# Minibinder mutations against an Oceanobacillus SLAP domain-containing protein

The target is a SLAP domain-containing protein from Oceanobacillus, possibly a single domain of it.

Target sequence: MQQLVFQSAWDKQIAPNDREKIIKLFNSSKDDLHTEITFLPIKQAFNHEHALLVTVLIHNFTDIDFPIENLQLSYYETNHPVAEHSFSFPGLTVTANTSMPWTFIFPHSSWLSEPLLQDGELIIIN

Starting binder sequence: MKNYEEASLKLDYGDDTVKATATAYDKVKKEFKTVSLIFPDKNLTEEQIRSEAFFFFIMILLQER

The two are predicted to dock like this:
Amino acid sequence: MQQLVFQSAWDKQIAPNDREKIIKLFNSSKDDLHTEITFLPIKQAFNHEHALLVTVLIHNFTDIDFPIENLQLSYYETNHPVAEHSFSFPGLTVTANTSMPWTFIFPHSSWLSEPLLQDGELIIIN
Amino acid sequence: MKNYEEASLKLDYGDDTVKATATAYDKVKKEFKTVSLIFPDKNLTEEQIRSEAFFFFIMILLQER
């Protein structure tokens, strides 16, 4: 019953090879025993302004639509926080039983330590 | 890239990093967009770096609202 959805702008622009990688990741993880919102890591990088870019597959395993409003996330590596930031994307909702890829950008001002880009994960800290 | 014409990708190798600069023409906004990304040197091939850079370039531009 879990479905993979690409936000409309993503759907129009994503390269075929990247779409295939995300589809494979979804199919391998869609039956995980979860009852909440989870974030499956895909990729990480820095940009030229020293922002940390974290791309995840968002899994909404609940029966409730999950709007991305005032979402407080921690990016952590090896069980210590590296960056924490609040995100709001007006009009962006991960509907019930839906998985969707998304990139969260942690500005340099939100860093608590230097990212190593190894074993990084996102968690909700609300 | 359906709303962008692919223009260029340049790699600049530093001591411990690779900087990838992507420039493309945004057909909707009718302007060139440039994004630079920095990758730690993890023994990635040039092709792997180019693939990762284009992925993030597209995602950053798509999520700008």

All structures and outcomes here are computed predictions, and none has been checked by experiment.

Step 1. M to Q at position 59, applied to the starting binder, yields a far tighter predicted binder. In the binder's helix, M59 lies against target W10. Glutamine keeps that contact, reaches target T103 and hydrogen bonds to both. Nearby, binder L62 shifts from target Q13 to W10 and binder Q63 meets target I105, while hydrogen bonds from binder Q63 to W10 and from binder K42 to the target L117 backbone disappear. An amide of about methionine's length likely suits this spot because it can satisfy the polar groups of tryptophan and threonine. The mutation is carried forward.

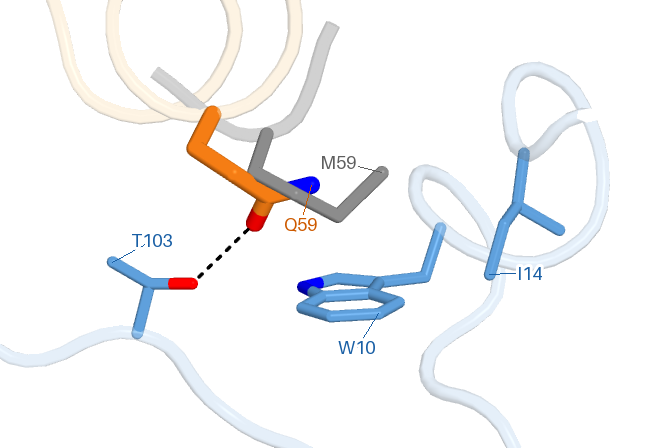
M to Q at position 59 with target W10, I14 and T103, showing the old side chain in gray, the new one in orange and target residues in blue. Here and below, any dashes link polar atoms that lie close in one sampled model; only those that persist from model to model count as bonds in the text.

Step 2. Carrying M to L at position 1, the binder is predicted to be weaker than the best design so far. Either residue at the binder's tip only grazes target Q13. The variant loses the backbone hydrogen bond from binder N3 to Q13 and the contact between binder F39 and target A45, though the contacts at position 1 do not explain why. M1 stays.

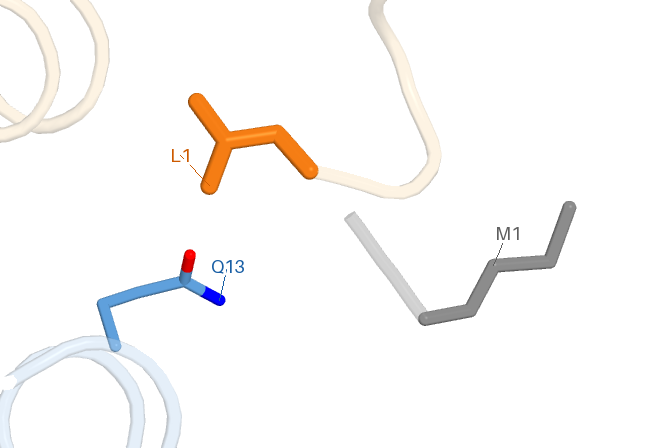
M to L at position 1 near target Q13, with the old binder laid onto the new pose.

Step 3. With S to I at position 36 and Q to H at position 63, predicted binding strength grows. In the binder's third strand, I36 keeps the backbone pairing and contact with target H48, although another hydrogen bond to H48 is lost, and binder I38 gains target N47. In the helix, H63 preserves glutamine's hydrogen bond to the target T103 backbone and its contact with I105, and also rests against target F89 and T103. Isoleucine favors strands, and histidine offers a ring to an aromatic neighbor, so either could contribute. Both are carried forward.

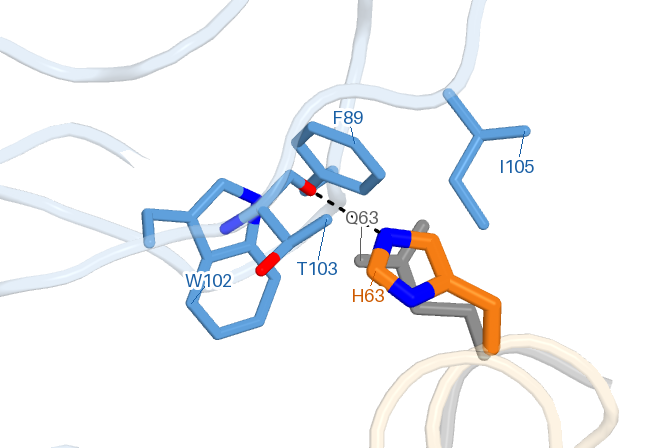
Q to H at position 63 with target F89, W102, T103 and I105.

Step 4. Together, L to I at position 37, N to G at position 43 and L to I at position 62 yield a tighter binder in the model. Binder strand position 37 remains marginal to the interface, loop position 43 has no lasting target contact, and helix residue I62 covers target A9 and W10 as leucine does. Binder H63 gains target W102, while binder Q59 loses its hydrogen bond to W10. These small shifts do not identify a cause. All three mutations are kept.

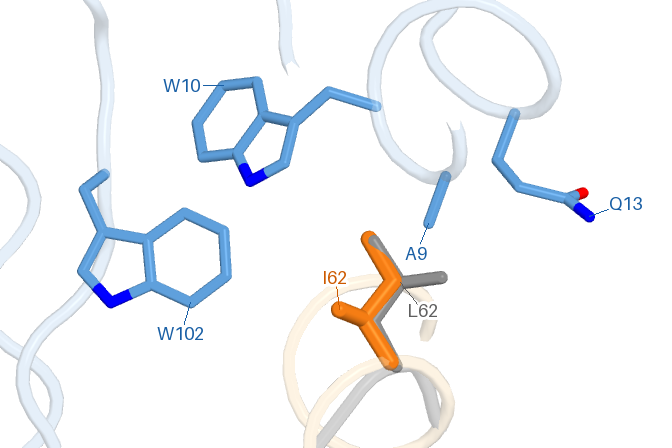
L to I at position 62 with target A9, W10, Q13 and W102.

Step 5. Carrying P to A at position 40 and F to W at position 56, the binder is predicted to be about as strong as the best design so far. At the end of the binder strand, alanine gives up most of proline's contact with target L117, while binder I37 gains target N47. In the helix, W56 covers the same target residues as phenylalanine: K43, Q44, A45 and L53. This patch seems to have room for a larger ring, although the two mutations could offset each other. Neither is kept.

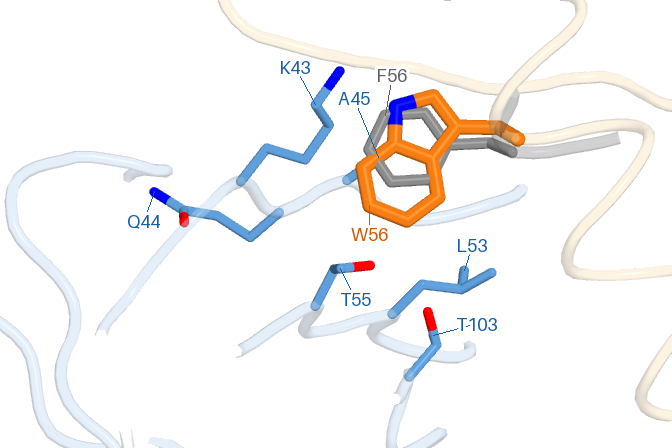
F to W at position 56 with target K43, Q44, A45, L53, T55 and T103.

Step 6. With D to R at position 16 and F to S at position 55, predicted binding strength shrinks sharply. Binder loop position 16 only skirts target Q118 in either form. Binder F55, however, spans target W10, D18, K43 and T55 from the helix. Serine hydrogen bonds to D18 and K43 but leaves W10 and T55. The lost ring is the likelier cause, with the new polar bonds apparently a poor substitute for its broad surface. Both mutations are dropped.

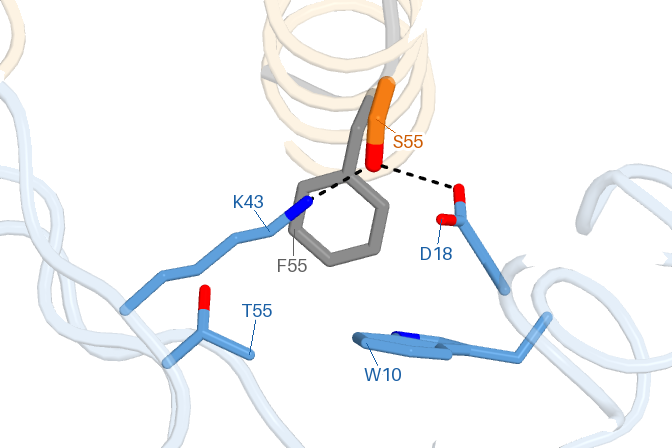
F to S at position 55 with target W10, D18, K43 and T55.

Step 7. Applying K to L at position 2, I to E at position 36 and R to L at position 65 yields a looser predicted binder. Binder positions 2 and 65 have at most a faint contact with target Q13. Binder E36 loses both the backbone pairing and the contact with target H48. Binder I37 settles against target A45, F46 and L53, while binder F56 and I60 leave L53 and binder I38 leaves target N47. A disturbed strand pairing may be responsible, but no mutation is tested alone. None is kept.

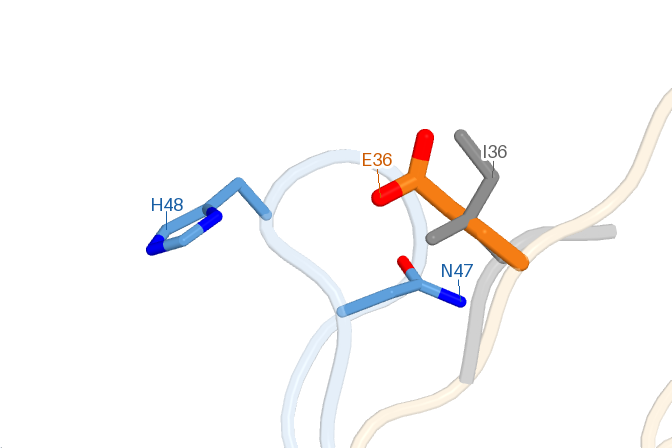
I to E at position 36 with target N47 and H48.

Step 8. Carrying I to N at position 58, the binder is probably no different in predicted strength from the best design so far. Binder I58 leans from the helix onto target Q13. Asparagine instead hydrogen bonds to the Q13 backbone, and binder N3 gains a hydrogen bond to Q13 too. Polar and nonpolar contacts seem to trade evenly here. I58 stays.

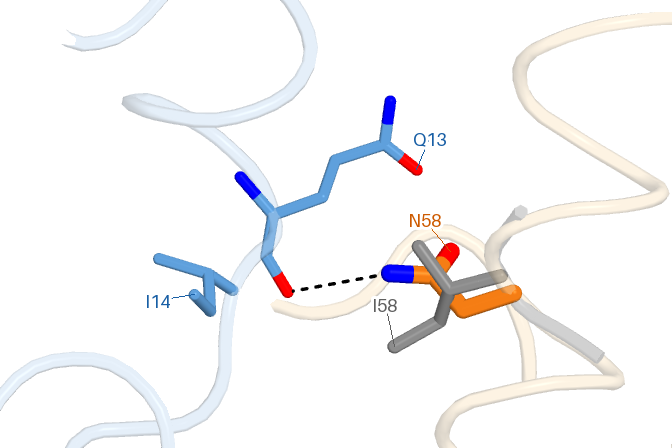
I to N at position 58 with target Q13 and I14.

Step 9. With N to F at position 3, E to M at position 52 and F to K at position 56, predicted binding strength falls steeply, and the model cannot place the binder reliably. In the best design so far, binder N3 holds target Q13, binder E52 forms a salt bridge with target K43, and binder F56 covers the patch beside it. Removing the acid and putting a lysine near K43 plausibly turns attraction into repulsion, though there are no trustworthy new contacts to confirm this. All three are discarded.

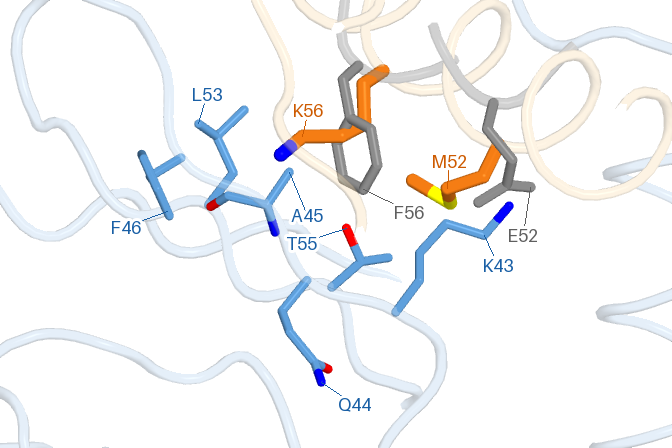
E to M at position 52 and F to K at position 56, laid onto the earlier pose, with target K43, Q44, A45, F46, L53 and T55.

Step 10. I to L at position 38, E to D at position 52 and F to Y at position 55 yield a far looser predicted binder. Binder L38 still pairs with target F46 but loses N47. Binder D52 keeps the salt bridge to target K43 and no longer sits close to the like-charged target D18. Binder Y55 retains target W10 and T55 but loses D18 and K43, while binder Q59 regains its hydrogen bond to W10. The added hydroxyl may displace the ring, though the other mutations could share the cost. None is kept.

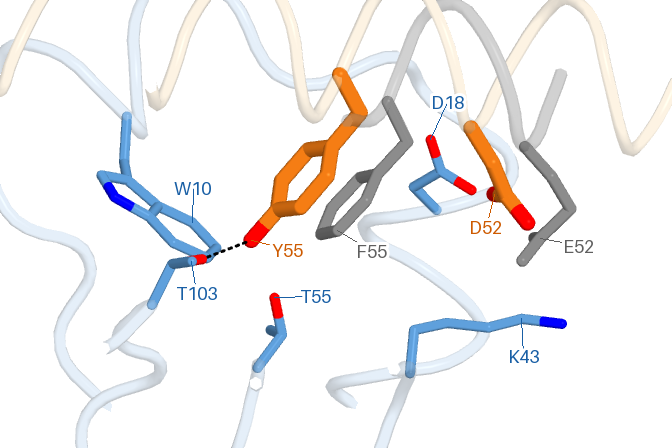
F to Y at position 55 and E to D at position 52 with target W10, D18, K43, T55 and T103.

Step 11. Carrying S to G at position 51, the binder is expected to be about as strong as the best design so far. This binder helix position only brushes target D18 with either residue, so the serine hydroxyl probably contributes little. S51 stays.

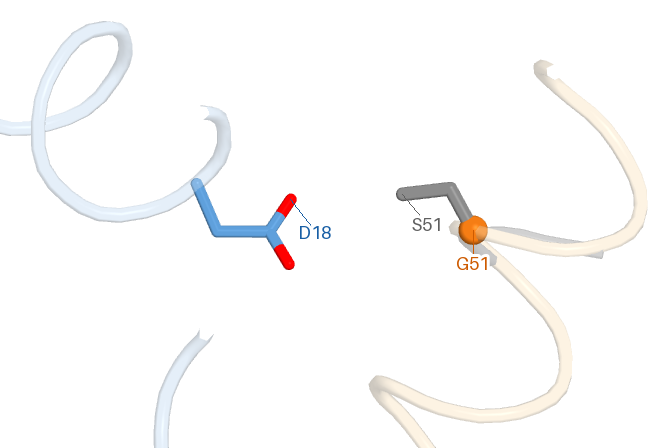
S to G at position 51 near target D18.

Step 12. With V to T at position 35, I to T at position 58 and I to K at position 60, computed binding strength drops sharply. Binder T35 comes just within reach of target H48, and binder T58 keeps the contact with target Q13. In the binder helix, K60 abandons isoleucine's contact with target L53 and only skims target N47 and E49. Exchanging that hydrophobic contact for a charged side chain is the most plausible cause, though it is not isolated. All three are dropped.

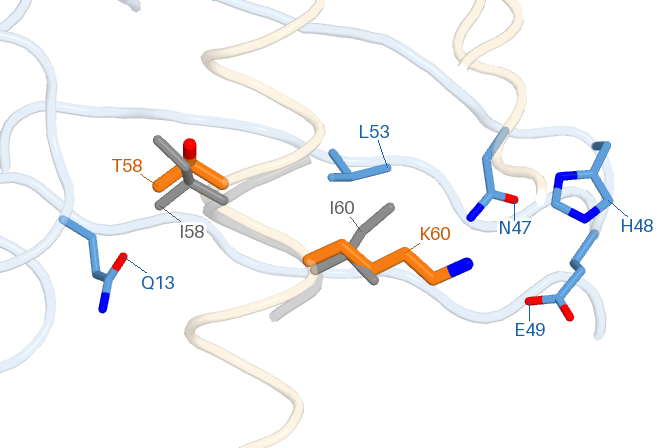
I to K at position 60 and I to T at position 58 with target Q13, N47, H48, E49 and L53.

Step 13. N to Y at position 3, F to I at position 55 and F to L at position 56 yield a much looser predicted binder, with no dependable bound arrangement. The mutations replace a binder residue that holds target Q13 and both helix rings that cover the surface from target W10 to L53. Isoleucine and leucine are hydrophobic but smaller and not flat, which suggests that shape matters here, although Y3 may also contribute. None is kept.

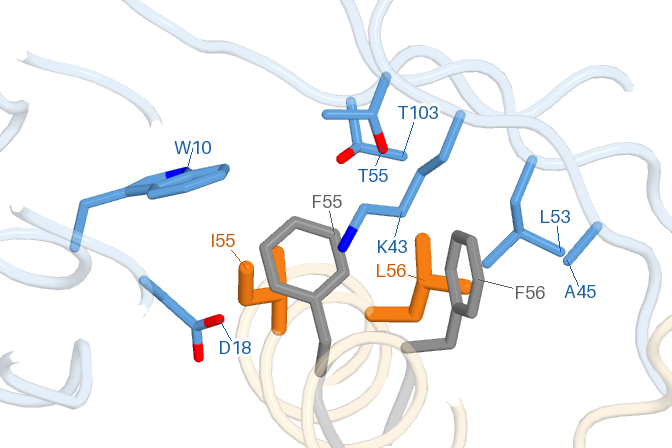
F to L at position 56 and F to I at position 55 with target W10, D18, K43, A45, L53, T55 and T103.

Step 14. Carrying P to L at position 40, F to H at position 55 and I to Y at position 60, the binder is predicted to be far weaker than the best design so far. Binder L40 touches target Q118 as well as L117. Binder H55 keeps target W10, K43 and T55 and hydrogen bonds to T55, but loses D18, while binder Q59 regains its bond to W10. Binder Y60 has only a slight contact with target L53. A smaller, more polar ring at 55 and a poor fit at 60 could each outweigh the gains. All three are discarded.

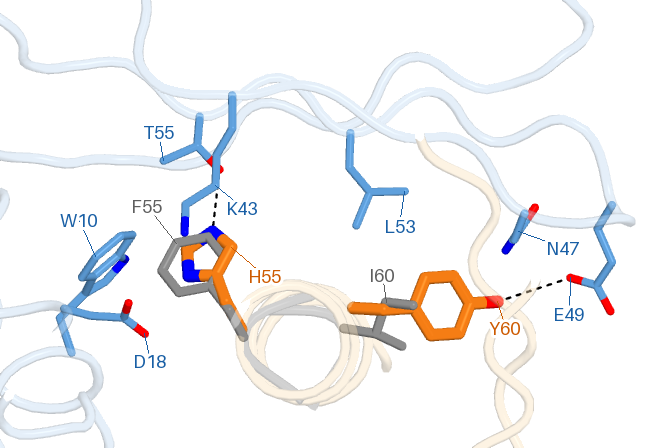
F to H at position 55 and I to Y at position 60 with target W10, D18, K43, N47, E49, L53 and T55.

Step 15. For the variant with F to R at position 55, predicted binding strength shrinks greatly, and the model finds no convincing placement. As a lone mutation, it directly shows the importance of binder F55. Arginine could in principle pair with target D18, but it would bring a positive charge beside target K43 and remove the nonpolar ring from target W10 and T55. F55 stays.

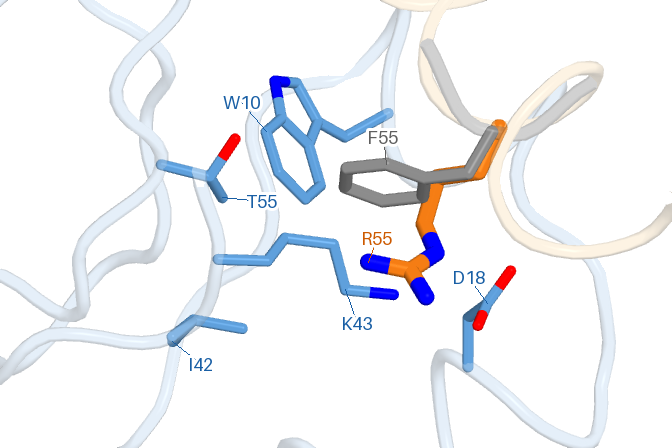
F to R at position 55, laid onto the earlier pose, with target W10, D18, I42, K43 and T55.

Step 16. P to Y at position 40 and I to E at position 60 yield a looser binder in the model. Binder Y40 keeps target L117 and adds Q118. Binder E60 still touches target L53 and adds a hydrogen bond to target N47. The contacts alone do not explain the decline, though a charge beside L53 or the loss of proline's rigidity may be costly. Neither is kept.

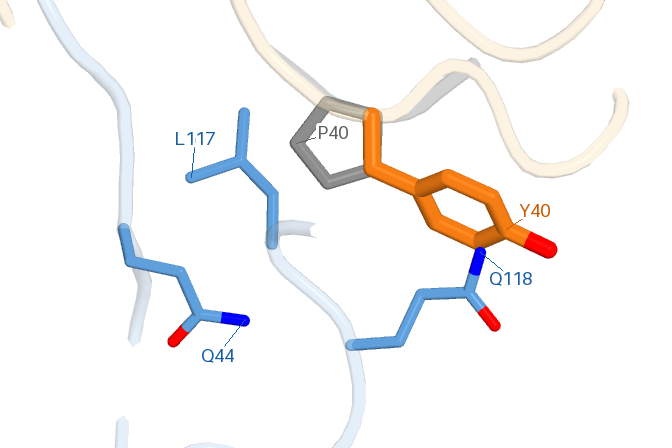
P to Y at position 40 with target Q44, L117 and Q118.

Step 17. Carrying P to R at position 40, F to L at position 55 and I to M at position 58, the binder is predicted to be much weaker than the best design so far. Binder R40 adds target Q118 and a hydrogen bond to the target L116 backbone, binder M58 extends to target W10, and binder S51 hydrogen bonds to target D18. Binder L55, however, keeps only D18 and K43, losing W10 and T55. As in step 6, new polar bonds apparently cannot replace the ring. None is kept.

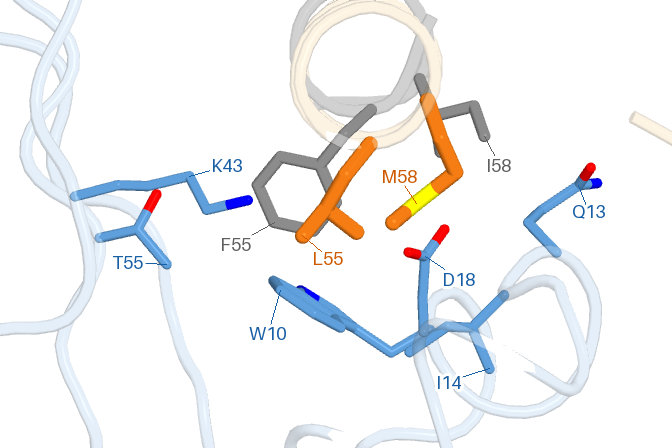
F to L at position 55 and I to M at position 58 with target W10, Q13, I14, D18, K43 and T55.

The best design overall comes from step 4 and carries I36, I37, G43, Q59, I62 and H63. It is predicted to bind far better than the start, with a confidently modelled interface.

Final binder sequence: MKNYEEASLKLDYGDDTVKATATAYDKVKKEFKTVIIIFPDKGLTEEQIRSEAFFFFIQILIHER

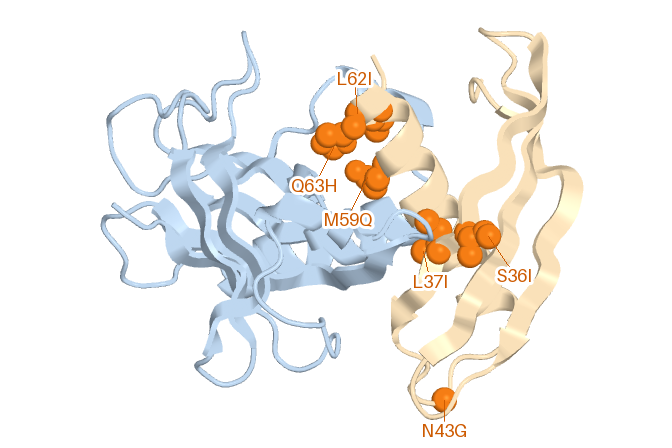
The final complex, with the target in pale blue, the binder in pale orange and side chains that differ from the start as orange spheres.

For this target, the predictions favor a binder strand that pairs through the backbone at positions 36 and 38 with target H48 and F46, alongside a helix with an aromatic center. Binder position 55 calls for phenylalanine against target W10, D18, K43 and T55: every variant replacing it fares far worse, although only arginine is tested alone. Position 56 appears to need a large ring, phenylalanine or tryptophan, over target K43, Q44, A45 and L53. Glutamine at 59, hydrogen bonding to target T103 beside W10, gives the clearest single gain.

With less direct support, the predictions favor an acid at binder position 52 for target K43, isoleucine at 60 for L53, a hydrophobic residue at 62 for A9 and W10, and histidine at 63 for F89, W102 and I105. Binder positions 51 and 58 tolerate glycine and asparagine, respectively. The predictions argue against charges at 55, 56 or 60, loosening the strand pairing, and giving up the central rings for extra contacts at the edge.